Researcher: The starting design is an antibody Fv: VH: QVQLVQSGAEVKKPGASVKVSCKASGYTFTRYYIHWVRQAPGQGLEWMGRIKPSDGLTKYAPRLQDRVTMTRDTSTSTVYMELSSLRSEDTAVYYCARLDGSSKEDYWGQGTTVTVSS VL: DVVMTQSPLSLPVTLGQPASISCKSSQSLGDPNLITFLHWFQQRPGQSPRRLIYKTSKRDSGVPDRFSGSGSGTDFTLKISRVEAEDVGVYYCMQSSPLSSTFGQGTRLEIK

Its target is immunity protein 51 of a polymorphic toxin system, from Actinomycetes: MTDPSYKVGGVTDRSTYAPFVFFEYDHRPGTYCLMLSDDCMADTAPVFKECDREGDGGGWNGVARSSLESRSPDLAPLITLESEPNMFVALSEDPFALQTLARYLQEAFQTPPILRALINTASPAWFA

The predicted pose of the binder on its target:
Amino acid sequence: MTDPSYKVGGVTDRSTYAPFVFFEYDHRPGTYCLMLSDDCMADTAPVFKECDREGDGGGWNGVARSSLESRSPDLAPLITLESEPNMFVALSEDPFALQTLARYLQEAFQTPPILRALINTASPAWFA
Amino acid sequence: QVQLVQSGAEVKKPGASVKVSCKASGYTFTRYYIHWVRQAPGQGLEWMGRIKPSDGLTKYAPRLQDRVTMTRDTSTSTVYMELSSLRSEDTAVYYCARLDGSSKEDYWGQGTTVTVSS
Amino acid sequence: DVVMTQSPLSLPVTLGQPASISCKSSQSLGDPNLITFLHWFQQRPGQSPRRLIYKTSKRDSGVPDRFSGSGSGTDFTLKISRVEAEDVGVYYCMQSSPLSSTFGQGTRLEIK
Repeated sequence: MTDPSYKVGGVTDRSTYAPFVFFEYDHRPGTYCLMLSDDCMADTAPVFKECDREGDGGGWNGVARSSLESRSPDLAPLITLESEPNMFVALSEDPFALQTLARYLQEAFQTPPILRALINTASPAWFA
Repeated sequence: QVQLVQSGAEVKKPGASVKVSCKASGYTFTRYYIHWVRQAPGQGLEWMGRIKPSDGLTKYAPRLQDRVTMTRDTSTSTVYMELSSLRSEDTAVYYCARLDGSSKEDYWGQGTTVTVSS
Repeated sequence: DVVMTQSPLSLPVTLGQPASISCKSSQSLGDPNLITFLHWFQQRPGQSPRRLIYKTSKRDSGVPDRFSGSGSGTDFTLKISRVEAEDVGVYYCMQSSPLSSTFGQGTRLEIK
């Protein structure tokens, strides 16, 4: 099962990309968010620590940039990363760009070797 | 310990600009947003905006976005807030703050009084 | 462009008695806007603000357990179970999101 079901336009999706949440802002139609709360980051923190990185929102910021640059560099300009240590946040007006990123990040979340590779190939500057 | 130390008080005329600095220490400067919040005399808190120090990404309150600019200098661990076209209603104490929930503690600068008088 | 409305704006309380402050948002802060969070701040006279509660109900380090927060959607409450003299000051709710943050107008707590 490689392609999750999508919801497009105006809804919150808590399940397709779990633990990541994908939604459109109610008061800003056309602005979409992909989010991971620090409540969900504990399982992957050891993998980041193996790579001398923090497994927090900044850590996932670096992984997100790494996955985009390696797999879909044309999408990177469409996505703004606004993460804090307690929260990974990606914003875009292009829902398909975020849904593509969501699939990449869910795969990395579930698969330690993939996550390690993304961390190790990322620019250090992306983990801020 | 985490500290945010702001520049000193300013007195300005209407139409001028003011630039307030906030020097951070005691933590990894580039990992945490710095927020700016102001408080006019006898009034409540007004969020002005925030900046991400690693890349300079900003969000501003819509009321102020045409007049406020936030910048940072990572070599000195300092953020700046500049407010242009000053009016008397901009008279306030201006605070910088680190408000993340990950540390279970917030940190505020001491405040910078800006007085705009004609 | 979320407006936060606090009530009451002035809250005189007898020492040792409970206090309750309401904060209402113009838009839901819970589902579907999970990453829009509600926080509570205290500002004692002459001091910088200090956060008491983050993410609706979580106490910051060093905040006494007599402070508690609750709520969801549009309706949020800060409670002080037994008011002490040191609690005098102004209390603000604040919503935070990647798009913007906004404060309520504040509630001044005074001892009768």

How does the antibody sit?

Modeller: Every structure and outcome here is computed, not measured. H: and L: mark the heavy and light chains, and unprefixed residues are the target's. Numbering runs sequentially along each chain.

The heavy chain faces acidic loops, with H:Arg50 and H:Lys59 pairing with Glu82. The light chain covers a hydrophobic patch of strand residues, including Phe23, Met35, Met87 and Val89, while L:Asp31 pairs with Arg14.

Researcher: What does H:arginine 31 to lysine do?

Modeller: This CDR-H1 arginine touches Glu54, pairs with Asp56 and hydrogen-bonds to the Phe127 backbone. Predicted binding is about the same, so the start remains the parent. Lysine keeps the salt bridge and touches Pro85, which may offset the lost contacts.

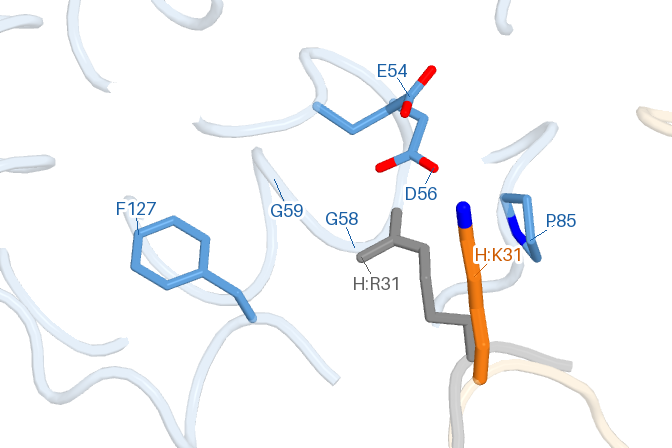
H:arginine 31 (gray) to lysine (orange), with target residues including Glu54, Asp56, Pro85 and Phe127 in blue. Each close-up shows one of several predicted models, with close polar atoms joined by dashes; the text goes by what most predictions agree on, which may be fewer bonds.

Researcher: And that mutation together with H:tyrosine 33 to phenylalanine?

Modeller: The tyrosine, also in CDR-H1, rests on Glu84 and hydrogen-bonds to the Glu82 backbone. Predicted affinity increases, and both mutations enter the parent. Phenylalanine keeps the Glu84 contact without the hydrogen bond. Elsewhere, L:Pro98 gains Leu91 and L:Lys58 loses its salt bridge to Asp39. Since the lysine alone is neutral, phenylalanine probably supplies the gain, perhaps because the hydroxyl is costly to bury.

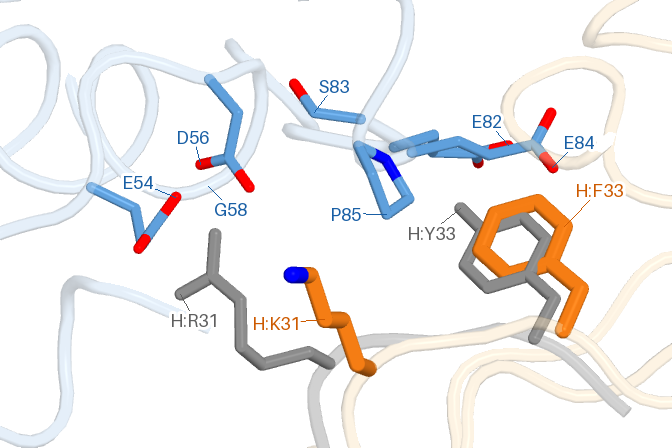
H:arginine 31 to lysine and H:tyrosine 33 to phenylalanine, with Asp56, Glu82, Glu84 and Pro85.

Researcher: What about H:arginine 50 to asparagine?

Modeller: The arginine forms a salt bridge from CDR-H2 to Glu82. Predicted binding is far weaker, and the antibody cannot be placed reliably. A short, neutral amide presumably cannot replace that charge pair.

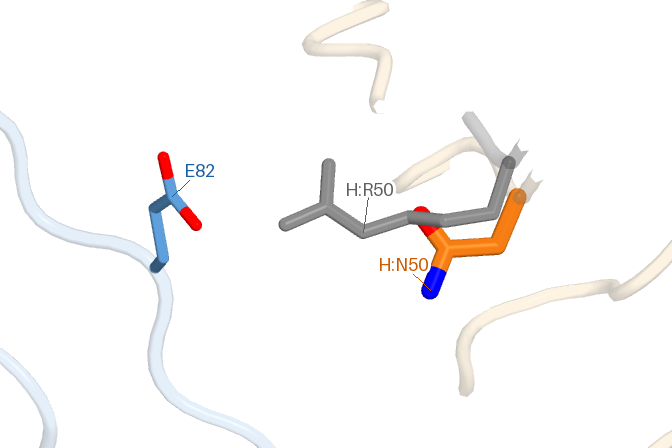
H:arginine 50 to asparagine, with Glu82.

Researcher: How about H:lysine 52 to leucine with L:lysine 55 to tyrosine?

Modeller: H:Lys52 in CDR-H2 hydrogen-bonds to the backbones of Leu81 and Ala128, while L:Lys55 in CDR-L2 grazes Asp38 and Asn86. The variant is far inferior by the score, with no trustworthy binding geometry. Leucine's inability to donate those hydrogen bonds may matter, but the two effects cannot be separated.

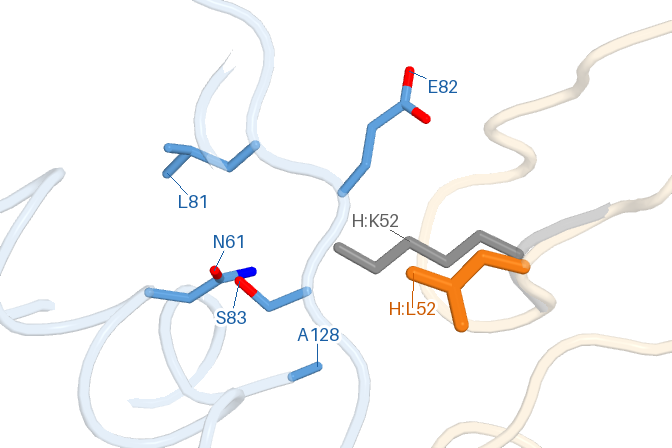
H:lysine 52 to leucine, overlaid on the parent's pose, with Leu81 and Ala128.

Researcher: What happens with L:glutamine 27 to arginine?

Modeller: This CDR-L1 glutamine lies against His27 and hydrogen-bonds to its backbone. Predicted affinity is essentially unchanged, and the parent stays. Arginine keeps only the packing, suggesting that the hydrogen bond contributes little.

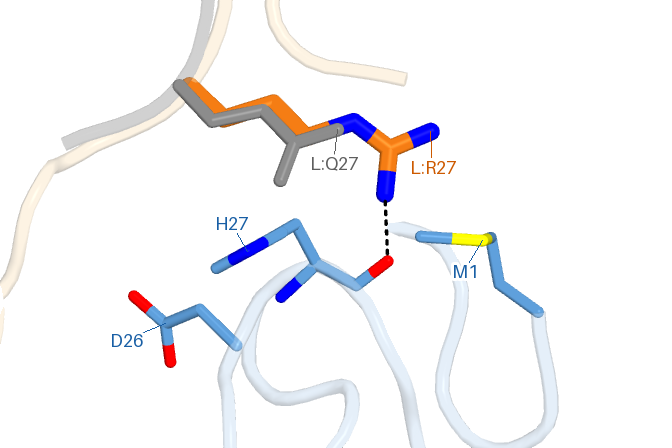
L:glutamine 27 to arginine, with Asp26 and His27.

Researcher: And next door, L:serine 28 to histidine?

Modeller: The serine only brushes Asp26. The variant is level with the parent by the score and is not kept. Histidine stays just as peripheral, which probably explains the tie, although L:Lys58 regains its Asp39 salt bridge.

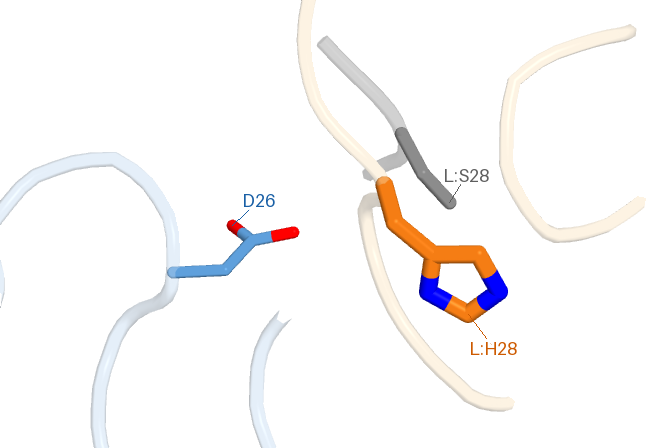
L:serine 28 to histidine, with Asp26.

Researcher: What of H:tyrosine 32 to methionine plus H:leucine 57 to tryptophan?

Modeller: The CDR-H1 tyrosine rests on Pro85, and the CDR-H2 leucine on Thr80 and Glu82. This variant is predicted to bind far more weakly, and its placement is uncertain. Losing the ring against proline, crowding the loop with tryptophan, or both could be responsible.

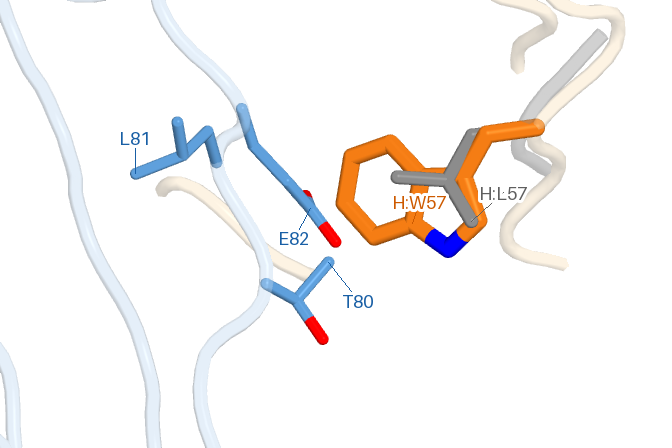
H:leucine 57 to tryptophan, overlaid on the parent's pose, with Thr80, Leu81 and Glu82.

Researcher: How does L:isoleucine 35 to tryptophan fare?

Modeller: The isoleucine, in CDR-L1, touches Phe23. Predicted binding holds about steady, leaving the parent in place. Tryptophan spans Phe23, Tyr25 and Met35, and L:Gln27 gains a hydrogen bond to His27. Covering more hydrophobic surface from here apparently brings no net benefit.

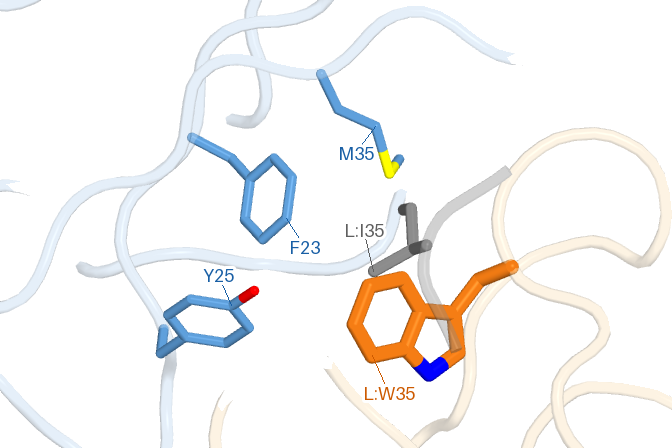
L:isoleucine 35 to tryptophan, with the parent overlaid on the new pose, beside Phe23, Tyr25 and Met35.

Researcher: And L:proline 98 to glutamine?

Modeller: This CDR-L3 proline sits against Tyr25, Val89 and Leu91. Predicted affinity decreases. Glutamine retains only Val89, and a flexible polar chain probably suits this greasy patch less than a compact ring does.

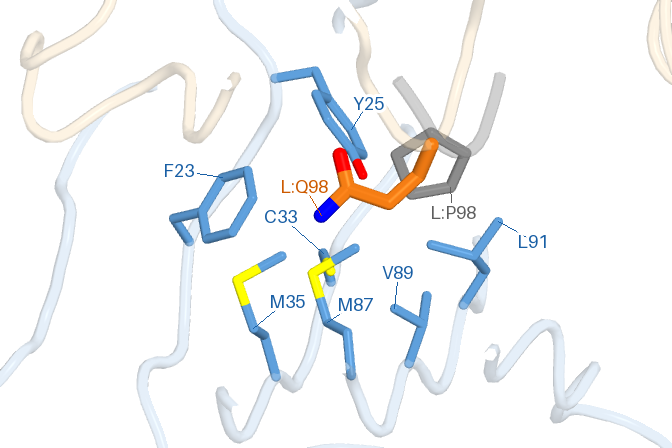
L:proline 98 to glutamine, with Tyr25, Val89 and Leu91.

Researcher: What does H:serine 102 to glutamine change?

Modeller: The serine, in CDR-H3, contacts Asn86. Predicted binding is weaker. Glutamine touches Pro85 instead, while H:Lys31 loses Pro85 and L:Pro98 loses Leu91. Although L:Ile35 gains Met35, the longer side chain seems to disturb the fit.

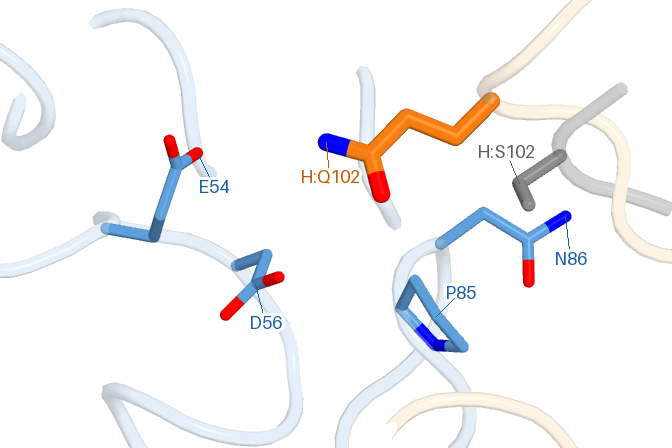
H:serine 102 to glutamine, with Pro85 and Asn86.

Researcher: And H:serine 102 to threonine with L:leucine 34 to isoleucine?

Modeller: The serine contacts Asn86, and the CDR-L1 leucine meets Arg14 and Met35. Predicted affinity hardly moves, so neither mutation is kept. Threonine touches both Pro85 and Asn86, isoleucine shifts to Val21 and Phe23, and L:Pro98 loses Tyr25 and Leu91. Gains and losses may cancel.

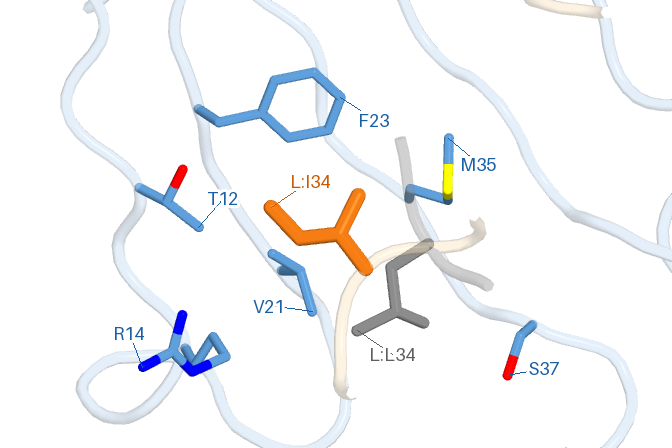
L:leucine 34 to isoleucine, with Arg14, Val21, Phe23 and Met35.

Researcher: What about L:glutamine 27 to threonine?

Modeller: The glutamine has its packing and backbone hydrogen bond at His27. The variant is predicted to bind more tightly and becomes the parent. Threonine only skims Asp26 and His27, and L:Pro98 loses Tyr25, so the contacts do not explain the gain.

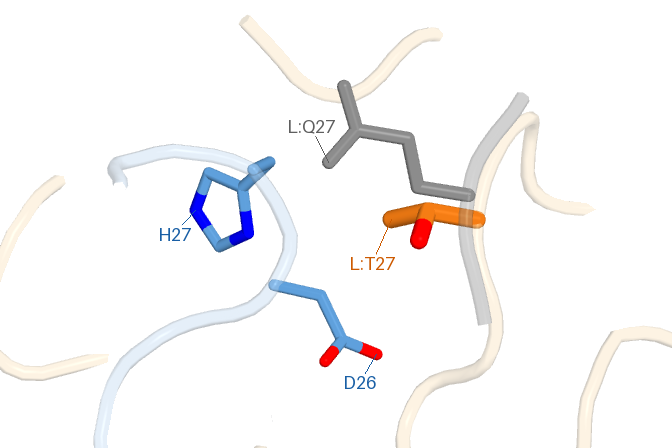
L:glutamine 27 to threonine, with Asp26 and His27.

Researcher: How about L:leucine 99 to threonine?

Modeller: This CDR-L3 leucine lies against Tyr25 and Arg28. Predicted affinity decreases sharply. Threonine keeps only Arg28, and although L:Pro98 regains Tyr25, that ring probably needs leucine's longer hydrophobic reach.

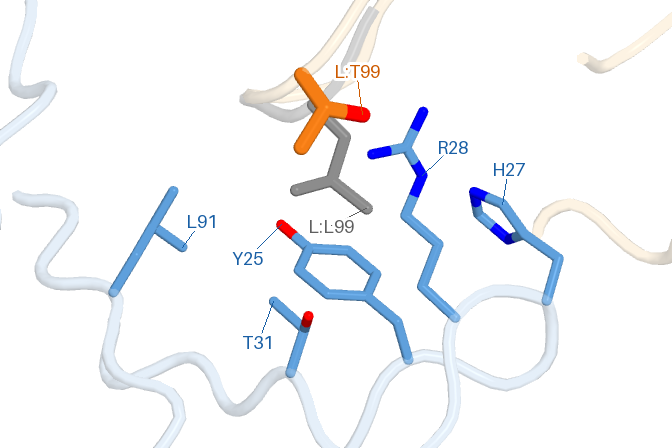
L:leucine 99 to threonine, with Tyr25, His27 and Arg28.

Researcher: What comes of H:glycine 101 to serine?

Modeller: The glycine, in CDR-H3, scarcely reaches Asn86. Predicted binding is far stronger, making this the parent. Serine hydrogen-bonds to Asn86, which plausibly anchors the loop, and it may also limit flexibility. Meanwhile, L:Ile35 trades Phe23 for Met35, Met87 and Val89, and L:Lys55 loses a salt bridge to Asp38.

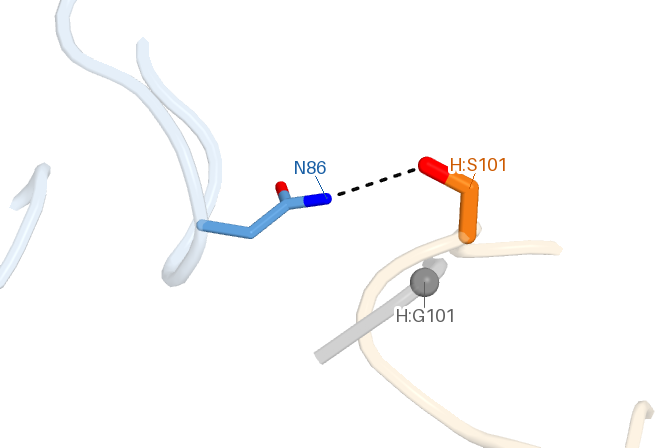
H:glycine 101 to serine, with Asn86.

Researcher: In this parent, what about L:threonine 27 to glutamine?

Modeller: Threonine now hydrogen-bonds to Asp26 and touches His27. The reversal is inferior by the score, so threonine stays. Glutamine touches and hydrogen-bonds to His27, while L:Ile35 gains Phe23 and Tyr25 but loses Val89. Threonine's advantage in both backgrounds may reflect loop shape more than any one bond.

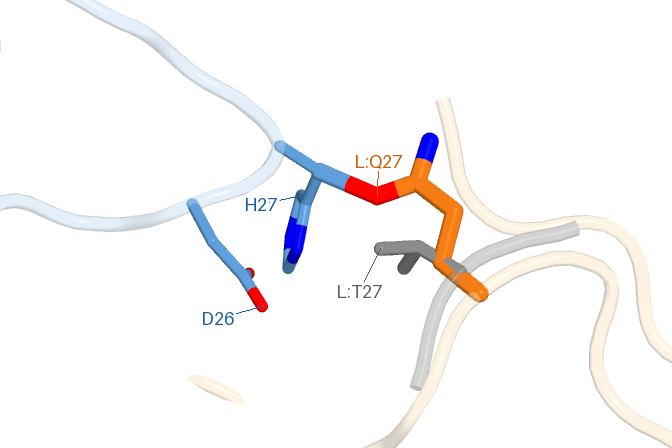
L:threonine 27 to glutamine, with Asp26 and His27.

Researcher: And L:isoleucine 35 to glycine?

Modeller: Here the isoleucine rests on Met35, Met87 and Val89. The variant is superior by the score and is carried forward. Glycine makes only glancing contact with the methionines, but L:Asp31 gains packing against Thr12, L:Pro32 against Phe23 and L:Leu34 against Arg14. Removing the side chain may let CDR-L1 settle against the target.

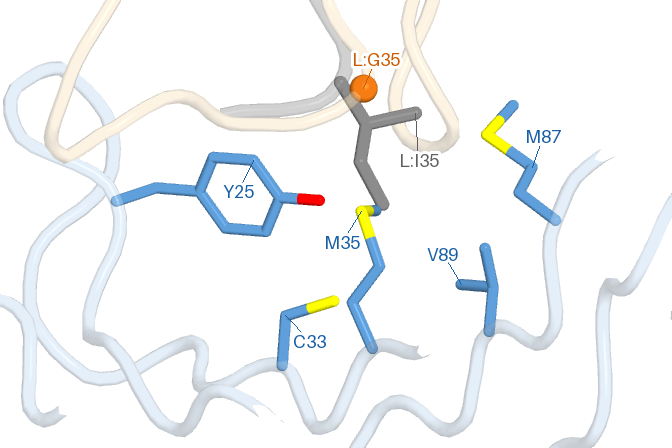
L:isoleucine 35 to glycine, with Met35, Met87 and Val89.

Researcher: Which design is best overall?

Modeller: That variant, which is predicted to bind far more tightly than the start and has a confidently modelled interface. It carries H:Lys31, H:Phe33, H:Ser101, L:Thr27 and L:Gly35: VH: QVQLVQSGAEVKKPGASVKVSCKASGYTFTKYFIHWVRQAPGQGLEWMGRIKPSDGLTKYAPRLQDRVTMTRDTSTSTVYMELSSLRSEDTAVYYCARLDSSSKEDYWGQGTTVTVSS VL: DVVMTQSPLSLPVTLGQPASISCKSSTSLGDPNLGTFLHWFQQRPGQSPRRLIYKTSKRDSGVPDRFSGSGSGTDFTLKISRVEAEDVGVYYCMQSSPLSSTFGQGTRLEIK

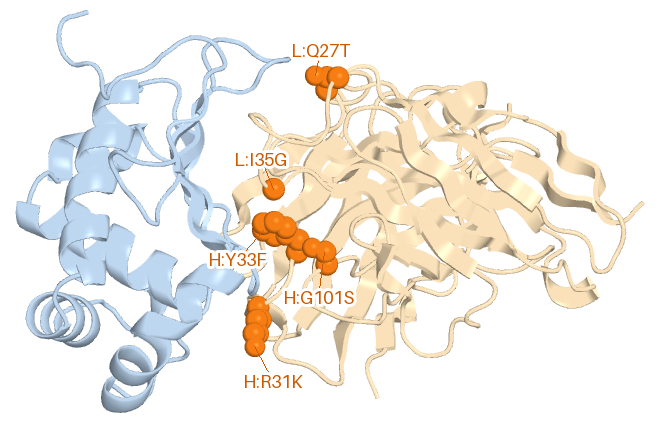
The final complex, with the target pale blue, the antibody pale orange and side chains that differ from the start as orange spheres.

Researcher: So what does this target want from a binder?

Modeller: The predictions favor positive side chains facing the acidic loops, notably H:Arg50 at Glu82, accompanied by H:Lys59, and either lysine or arginine at H:31. They prefer phenylalanine at H:33 against Glu84, and small hydroxyl side chains at H:101 and H:102 beside Asn86. On the light chain, they favor nonpolar L:Pro98 and L:Leu99 over Val89, Leu91 and Tyr25, threonine at L:27, and glycine at L:35, where extra bulk brings no gain.

They disfavor asparagine at H:50, polar replacements at L:98 or L:99, and a long glutamine at H:102. Keeping H:Lys52, L:Lys55, H:Tyr32 and H:Leu57 also looks prudent, though that evidence comes only from paired mutations.